# Minibinder replacements against a Deinococcus lysozyme inhibitor domain protein

The target was a C-type lysozyme inhibitor domain-containing protein from Deinococcus, possibly a single domain of it.

Target sequence: MKFAAAAMTLLALTPVAAAGGGPPASGTSRTLHYTCGGGQRISATYATFRRGGPTFVVLTWRGRQYGLAEALSASGARYASLAGPEGARGGLEWWEHQGEATLSTFVGTDTGQTRALLTGCRAGR

Starting binder, 63 residues: MKLTKEEYDKLKKEFDQAFENAIKPAKVEEKKYGGKYKKLSDYSEEDIEEVKEEMFEEIVKNA

This is the structural model for those sequences.
Amino acid sequence: MKFAAAAMTLLALTPVAAAGGGPPASGTSRTLHYTCGGGQRISATYATFRRGGPTFVVLTWRGRQYGLAEALSASGARYASLAGPEGARGGLEWWEHQGEATLSTFVGTDTGQTRALLTGCRAGR
Amino acid sequence: MKLTKEEYDKLKKEFDQAFENAIKPAKVEEKKYGGKYKKLSDYSEEDIEEVKEEMFEEIVKNA
Repeated sequence: MKFAAAAMTLLALTPVAAAGGGPPASGTSRTLHYTCGGGQRISATYATFRRGGPTFVVLTWRGRQYGLAEALSASGARYASLAGPEGARGGLEWWEHQGEATLSTFVGTDTGQTRALLTGCRAGR
Repeated sequence: MKLTKEEYDKLKKEFDQAFENAIKPAKVEEKKYGGKYKKLSDYSEEDIEEVKEEMFEEIVKNA
């Protein structure tokens, strides 16, 4: 009558959410404050639609706000915009992967090629 | 969260524009900027307004 070992395997089913990174739970919102390479700062306010819907982010950077929509990504969380800073025509990409985020602008009107604006962004408290 | 009225009004104006820019690709499924956006086709305008209001409240709280 020894049942001591059976309870241990279920811990692997509990997701250990990467605290501070990534989208909030469905139907909620959350703000994260990032410190990036060179000591630059950016804040991201995320909101996720109910029923497992898309996540949107508004970045607050250099006193301005930029809205990005969740785009499909093979790795991490990717958000993209039609508009960038100062009327830039290339748009913005906010890509978060493994607790690190990158802000980029698109090169020209083509998709997929980017130039980094902020790198090494990590959420803090 | 102690914003002046001028600060609050500026923040709201900028947020309204930022939010519109964010949802536009997802409403019309634009193919720009590196791929497909997740769609909002299952969500009403009331659902969208609710998210917008919640998001702005969060921004003000953290301003």

The site lay mostly on target strands, with hydrophobic Phe49, Phe56 and Val58 among polar residues such as Thr31, Gln65 and Glu70. The binder met it with two helices and their connecting loop. All structures and binding outcomes here were computed by a model, and none was measured. Each step made replacements in the current lead, the best binder up to that point.

## Step 1: L11P+K39Q+E50R+E54M

The prediction for this set was strongly unfavorable. In helix 2, Arg50 lost the salt bridge that glutamate had made with the target's Arg50, plausibly introducing repulsion. Binder Met54 gained packing on target Thr28 and Ser29, but the binder shifted and its loop lost packing on target Leu72. Binder positions 11 and 39 stayed peripheral, although proline may have strained helix 1.

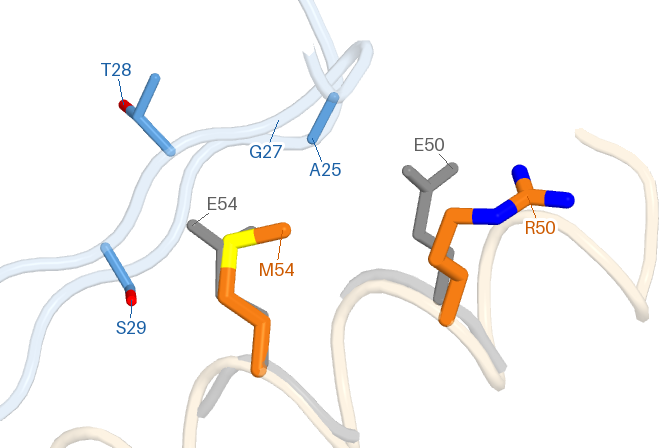
E54M and E50R near target Thr28 and Ser29, with the old binder laid onto the new pose (old side chains gray, new orange, target residues blue). These views use one predicted model apiece and draw its polar contacts as dashes; some don't hold up in repeat predictions, and the text doesn't count them.

## Step 2: N21D+Y33N

This pair in helix 1 improved predicted binding and was carried forward. Binder Tyr33 had rested against target Leu82, Gly90 and Phe106. Asparagine kept the Phe106 contact, hydrogen-bonded to the backbone of target Ser81 and Gly90, and reached target Arg78 through its own backbone. A small amide may have suited this exposed backbone, though its effect could not be separated from that of binder Asp21, which only grazed the target.

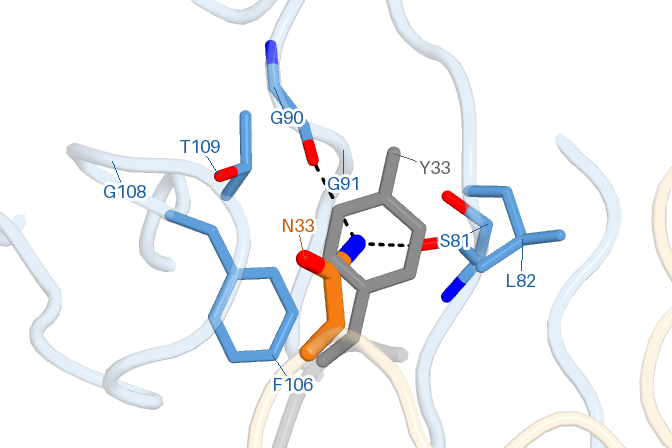
Y33N with target Ser81, Leu82, Gly90 and Phe106.

## Step 3: E14L+A22F+K39L+E58L

Carrying these replacements, the modelled complex appeared far less stable than the current lead, and no reliable binding arrangement emerged. Binder Ala22 had fitted against target Phe56, Gly67 and Leu68, where phenylalanine may have lacked room. Leucine could not reproduce the side-chain hydrogen bonds from binder Glu58 to target Thr31. The other replaced residues had made little contact.

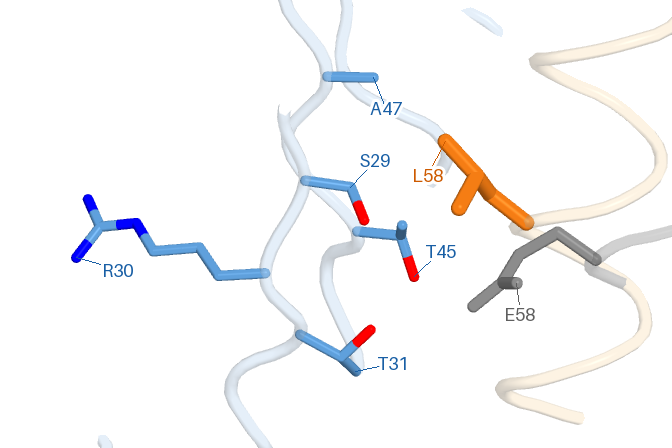
E58L with target Ser29, Arg30, Thr31 and Thr45.

## Step 4: F15N+D42L

This variant was predicted to engage the target less strongly than the current lead did. In helix 1, Asn15 kept the backbone hydrogen bond to target Gln65 but lost phenylalanine's packing on target Val58. In the loop, Leu42 made the same backbone bond to target Arg51 as aspartate had, so it may have exposed a hydrophobic side chain for no return.

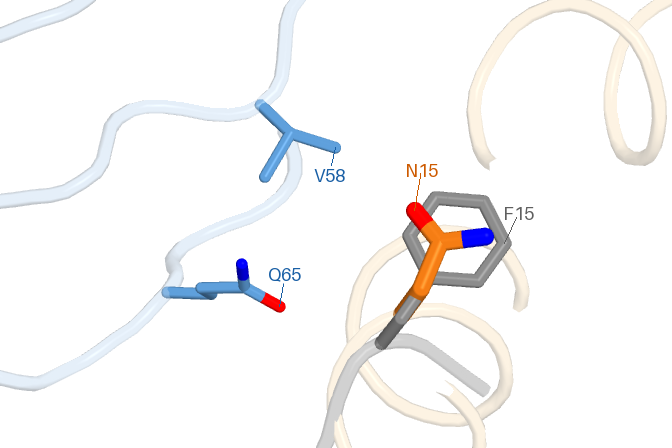
F15N with target Val58 and Gln65.

## Step 5: Y37R+M55Y

The variant showed greatly reduced binding in the prediction. Binder loop residue Tyr37 had covered target Ala69, Ala71 and Ala80, a nonpolar patch that arginine left. In helix 2, Tyr55 retained methionine's packing and added hydrogen bonds to the target backbone at Thr45 and from Phe56 to Val58. The lost loop packing or the cost of burying a larger, polar ring may have outweighed them.

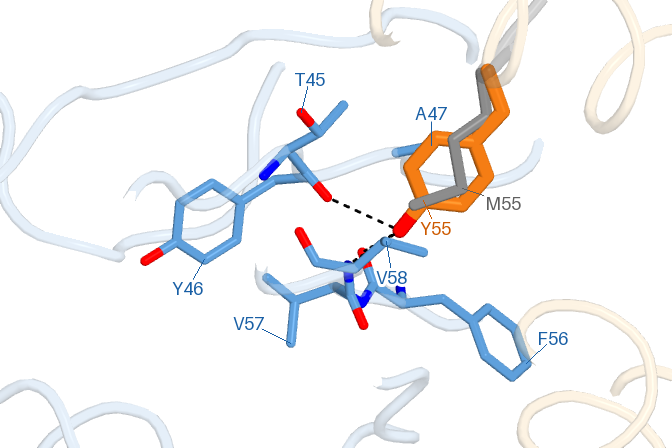
M55Y with target Thr45 to Ala47 and Phe56 to Val58.

## Step 6: L11M+P25L

The prediction for this pair was favorable, and it became the current lead. Binder Pro25 had leaned on target Leu82, whereas leucine also reached Ala69, Ala80 and Ser81. Removing proline may have steadied helix 1 as well. Binder Met11 stayed marginal, Glu29 gained contacts with target Ala71 and Leu72, and binder Asn33 lost those with target Ser81, Gly90 and Phe106.

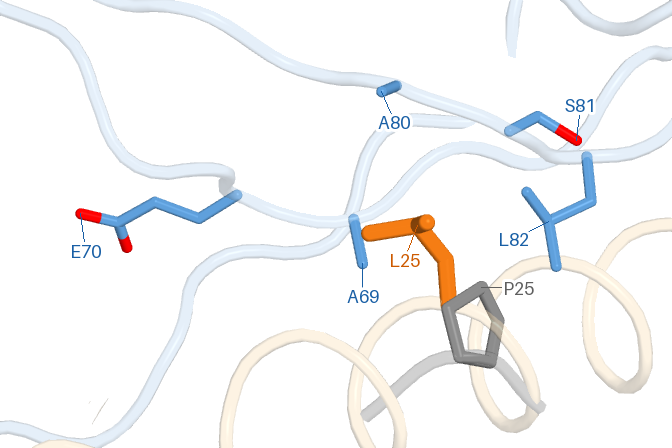
P25L with target Ala69, Ala80, Ser81 and Leu82.

## Step 7: F15H+L25A+E53K+M55L

Together these improved predicted binding, and all were kept. Binder His15 hydrogen-bonded to target Gln65 while giving up packing on Val58, and binder Met11 and Glu14 also engaged that glutamine. Binder Leu55 held most of methionine's contacts with the target strands. Binder Ala25 surrendered leucine's packing and Lys53 made no lasting contact, so the gain may have come from the network around target Gln65, though no replacement was isolated.

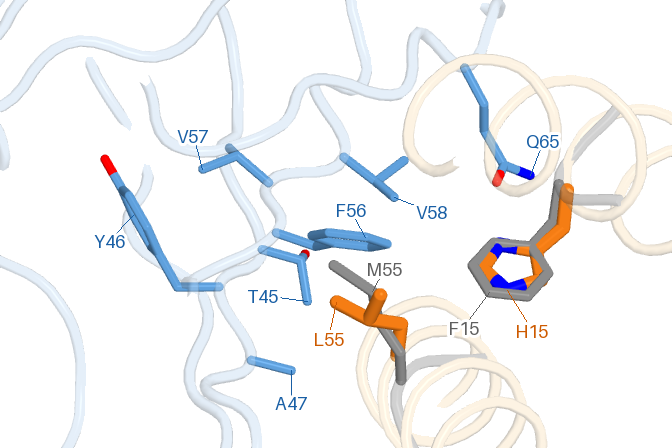
M55L and F15H with target Thr45, Ala47, Val58 and Gln65.

## Step 8: A25I+K32I+Y43F+I48K

With this set, the computed complex appeared much less stable than the current lead. Lacking tyrosine's hydroxyl, binder Phe43 lost the hydrogen bonds to the backbone of target Arg50 and Gly53. Binder Lys48 still touched target Phe49 but brought a charge to a hydrophobic contact. Either could have outweighed the packing that binder Ile25 restored around target Ala80. Binder position 32 contributed little contact before or after.

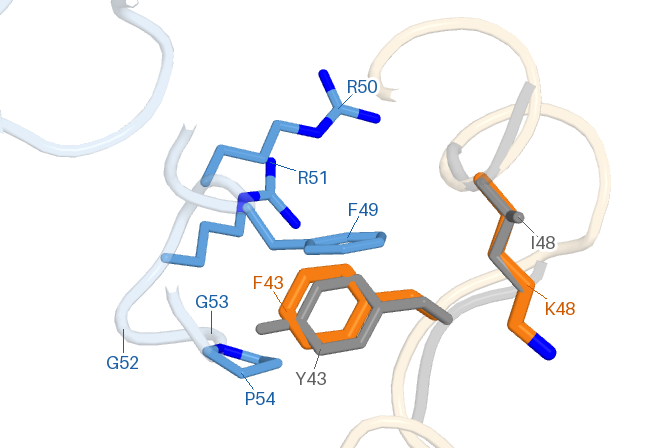
Y43F and I48K with target Phe49, Arg50 and Gly53.

## Step 9: M11Q+E14D+D21S+I59N

This binder engaged the target less strongly than the current lead in the model. Its Gln11 and Asp14 only brushed target Gln65, and its His15 lost the hydrogen bond there. In helix 2, Asn59 kept target Thr45 but lost Val58, a poor partner for an amide. A new bond from binder Ser21 to the backbone of target Gly67 apparently did not compensate.

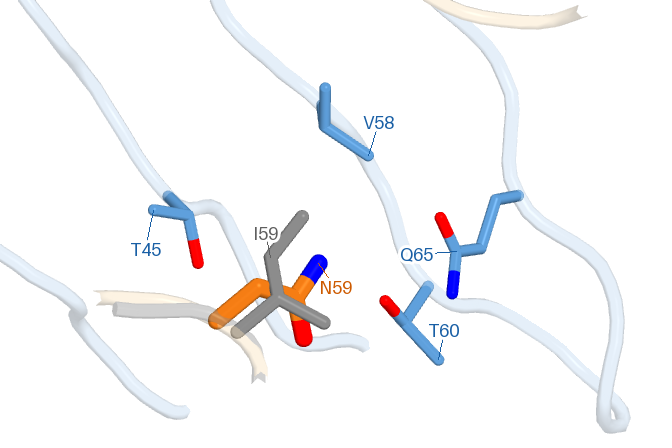
I59N with target Thr45, Val58, Thr60 and Gln65.

## Step 10: I48L+E58M

This helix 2 variant showed sharply reduced predicted binding. Binder Met58 traded glutamate's hydrogen bonds to target Thr31 for new packing on Ser29, Ala47 and Phe49, while binder Leu48 lost isoleucine's contact with target Phe49. The binder moved and its bonds to target Gln65 disappeared, suggesting that the original residues had helped hold it in register.

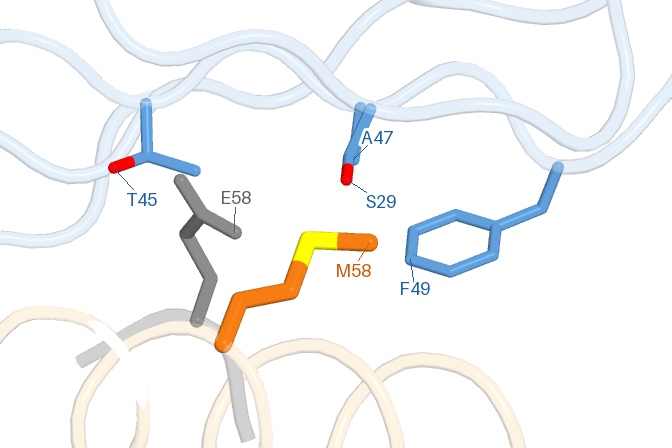
E58M with target Ser29, Thr45, Ala47 and Phe49, with the old binder laid onto the new pose.

## Step 11: K10S+E29W

The prediction for this pair was essentially no effect, so the current lead stayed. Binder Glu29 had touched target Ala71 and bonded to the Leu72 backbone. Tryptophan bonded to the target's Ala69 backbone instead and spread over Ala69, Ala71, Ala80 and Leu82. Binder Ser10 lost only a glancing contact. The contacts did not explain why the broader packing brought no gain.

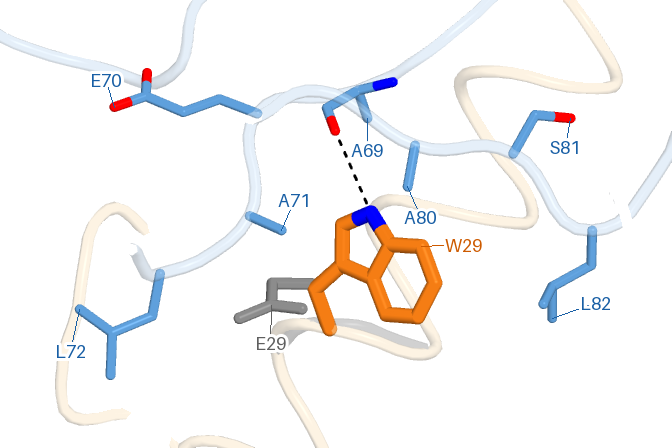
E29W with target Ala69, Ala71, Leu72, Ala80 and Leu82.

## Step 12: A26Y+L40E

These replacements greatly worsened predicted binding. Binder loop residue Leu40 had lain against target Phe49, whereas glutamate found no stable partner. In helix 1, Tyr26 reached beyond target Phe56 to Pro54 and Ala69, but binder Phe19 and Lys38 lost packing nearby. The ring may have crowded its neighbors while the new charge weakened a hydrophobic contact.

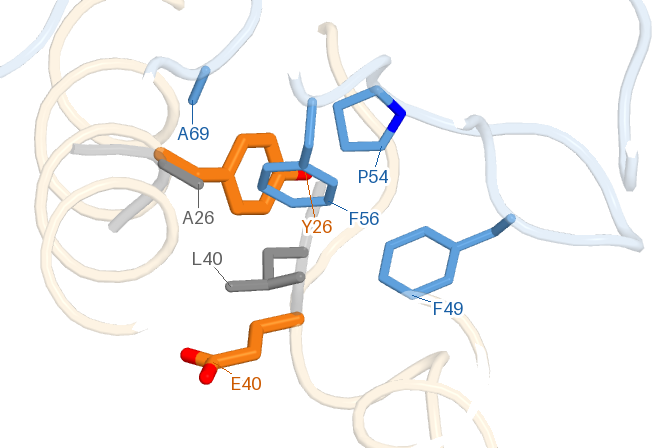
A26Y and L40E with target Phe49, Pro54, Phe56 and Ala69.

## Step 13: A18R+A22L+K38R+E58Y

Carrying this set, the predicted complex appeared far less stable than the current lead, and the binder could not be placed with confidence. Its Ala18 and Ala22 had sat against the target strand from Gln65 to Leu68, probably too closely for long side chains. Binder Glu58, bonded to target Thr31, and binder Lys38, paired with target Glu70, changed too, so the cause remained unresolved.

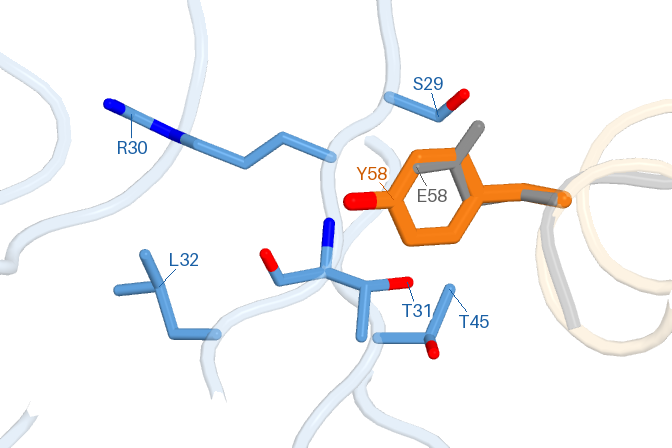
E58Y with target Arg30, Thr31 and Thr45, with the variant laid onto the earlier design's pose.

## Step 14: A18T+E29Q

This variant was computed to engage the target less strongly than the current lead. Binder Thr18 added contact with target Val58, but binder Met11 and His15 lost their bonds to target Gln65, perhaps because the branched side chain nudged helix 1. Binder Gln29 still touched target Ala71 but lacked glutamate's bond to the Leu72 backbone.

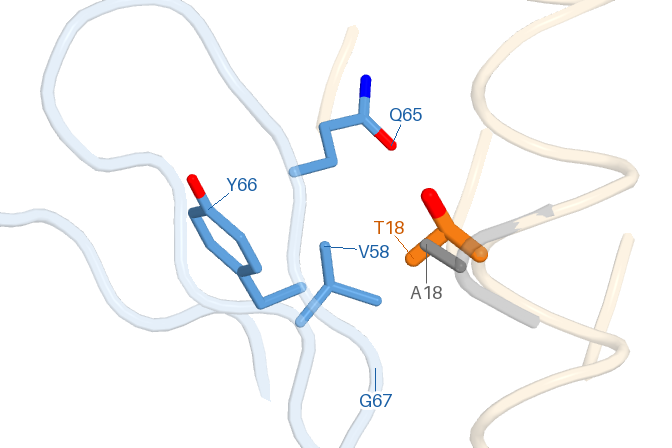
A18T with target Val58, Gln65 and Tyr66.

## Step 15: Y43I+I59V

The variant showed much weaker modelled binding. Binder Ile43 kept only target Phe49, losing tyrosine's packing and hydrogen bonds along the target loop from Arg50 to Gly53, probably for lack of both reach and a hydroxyl. The shorter binder Val59 retained target Val58 but lost Thr45. Helix 1 also shed contacts with target Gln65.

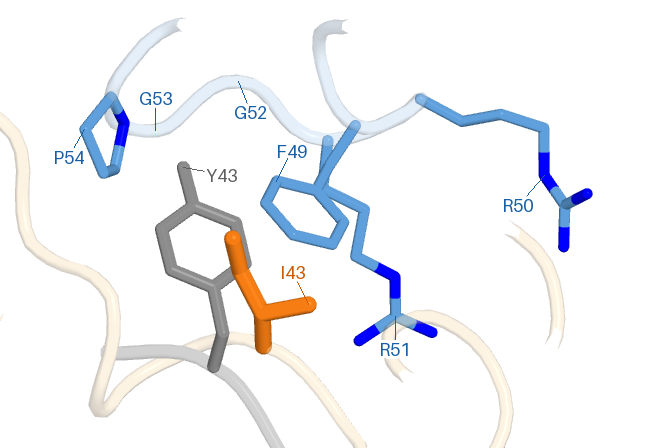
Y43I with target Phe49, Arg50, Arg51 and Gly53.

## Step 16: A22I+A26L+Y37R+K38F

The prediction for this combination was unfavorable. In helix 1, Ile22 lost target Leu68, and binder Leu26 left target Phe56 for Phe49, Pro54 and Ala69, again suggesting crowding. Binder Phe38 gave up lysine's salt bridge to target Glu70, but binder Arg37 took it over, which may have limited the damage.

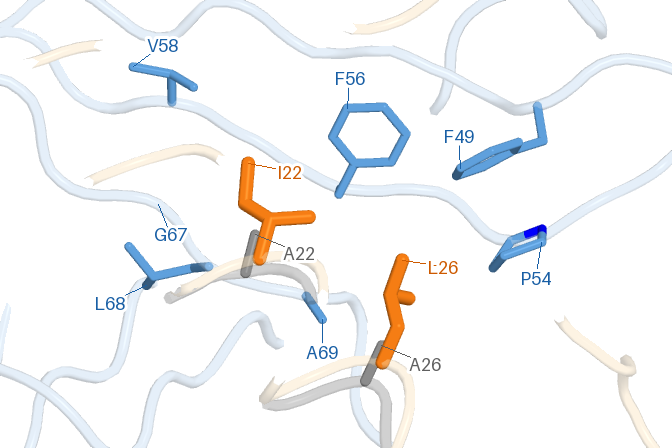
A22I and A26L with target Phe49, Pro54, Phe56 and Leu68.

## Step 17: D21T+A22T+L55H+N62Q

This set worsened predicted binding and was not kept. Binder Thr22 and His55 added hydrogen bonds to the backbone of target Leu68 and Thr45, respectively, but burying polar groups may have cost more than it returned. Binder Gln62 bonded to target His33 in place of Thr31, and binder Thr21 lost contact with target Ala83. Hydrogen bonds from binder His15 and Glu29 also disappeared.

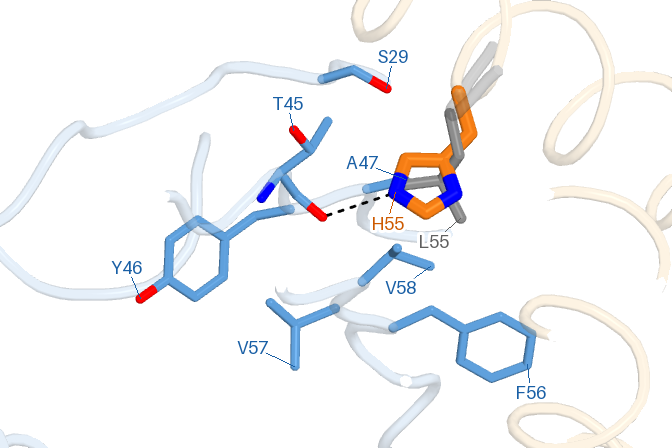
L55H with target Thr45, Ala47 and Val58.

## The design with L11M+F15H+N21D+P25A+Y33N+E53K+M55L

The best design was the lead from step 7, which built on steps 2 and 6. It was predicted to bind far better than the start, with a confidently modelled interface.

Final sequence: MKLTKEEYDKMKKEHDQAFEDAIKAAKVEEKKNGGKYKKLSDYSEEDIEEVKKELFEEIVKNA

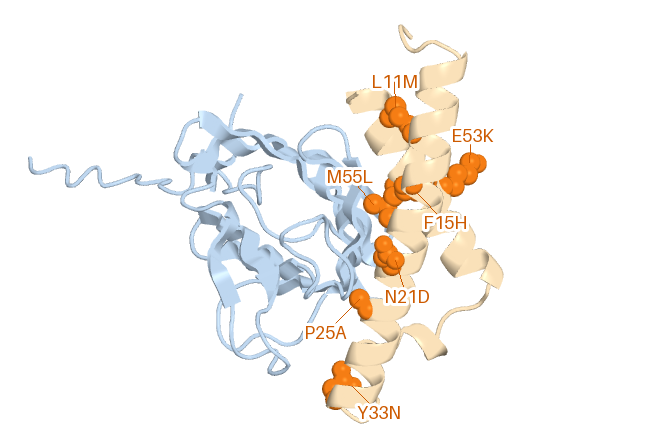
The whole final complex, with the target pale blue, the binder pale orange and side chains that differ from the start as orange spheres.

## What the predictions favored

The predictions favored glutamate at binder position 58, hydrogen-bonded to target Thr31, and tyrosine at binder position 43, bonded to the backbone of target Arg50 and Gly53. Every variant replacing either fared far worse, although replacements always came in groups, so individual roles remained inferences.

Helix 1 did best with alanines at 18, 22 and 26, close against target Phe56 and the Gln65 to Leu68 strand. Binder Met11, Glu14 and His15 gathered around target Gln65, and position 25 needed no large side chain. Aliphatic residues suited the hydrophobic surfaces: binder Leu40, Ile48 and Val51 around target Phe49, and binder Leu55 and Ile59 over target Thr45 and Val58. Binder Lys38 supplied the countercharge for target Glu70.

The predictions argued against enlarging the close-fitting alanines, placing charged or polar groups at the aliphatic positions, and trading the hydrogen bonds of binder Tyr43 or Glu58 for hydrophobic packing. Added contact alone was a poor guide to better predicted binding.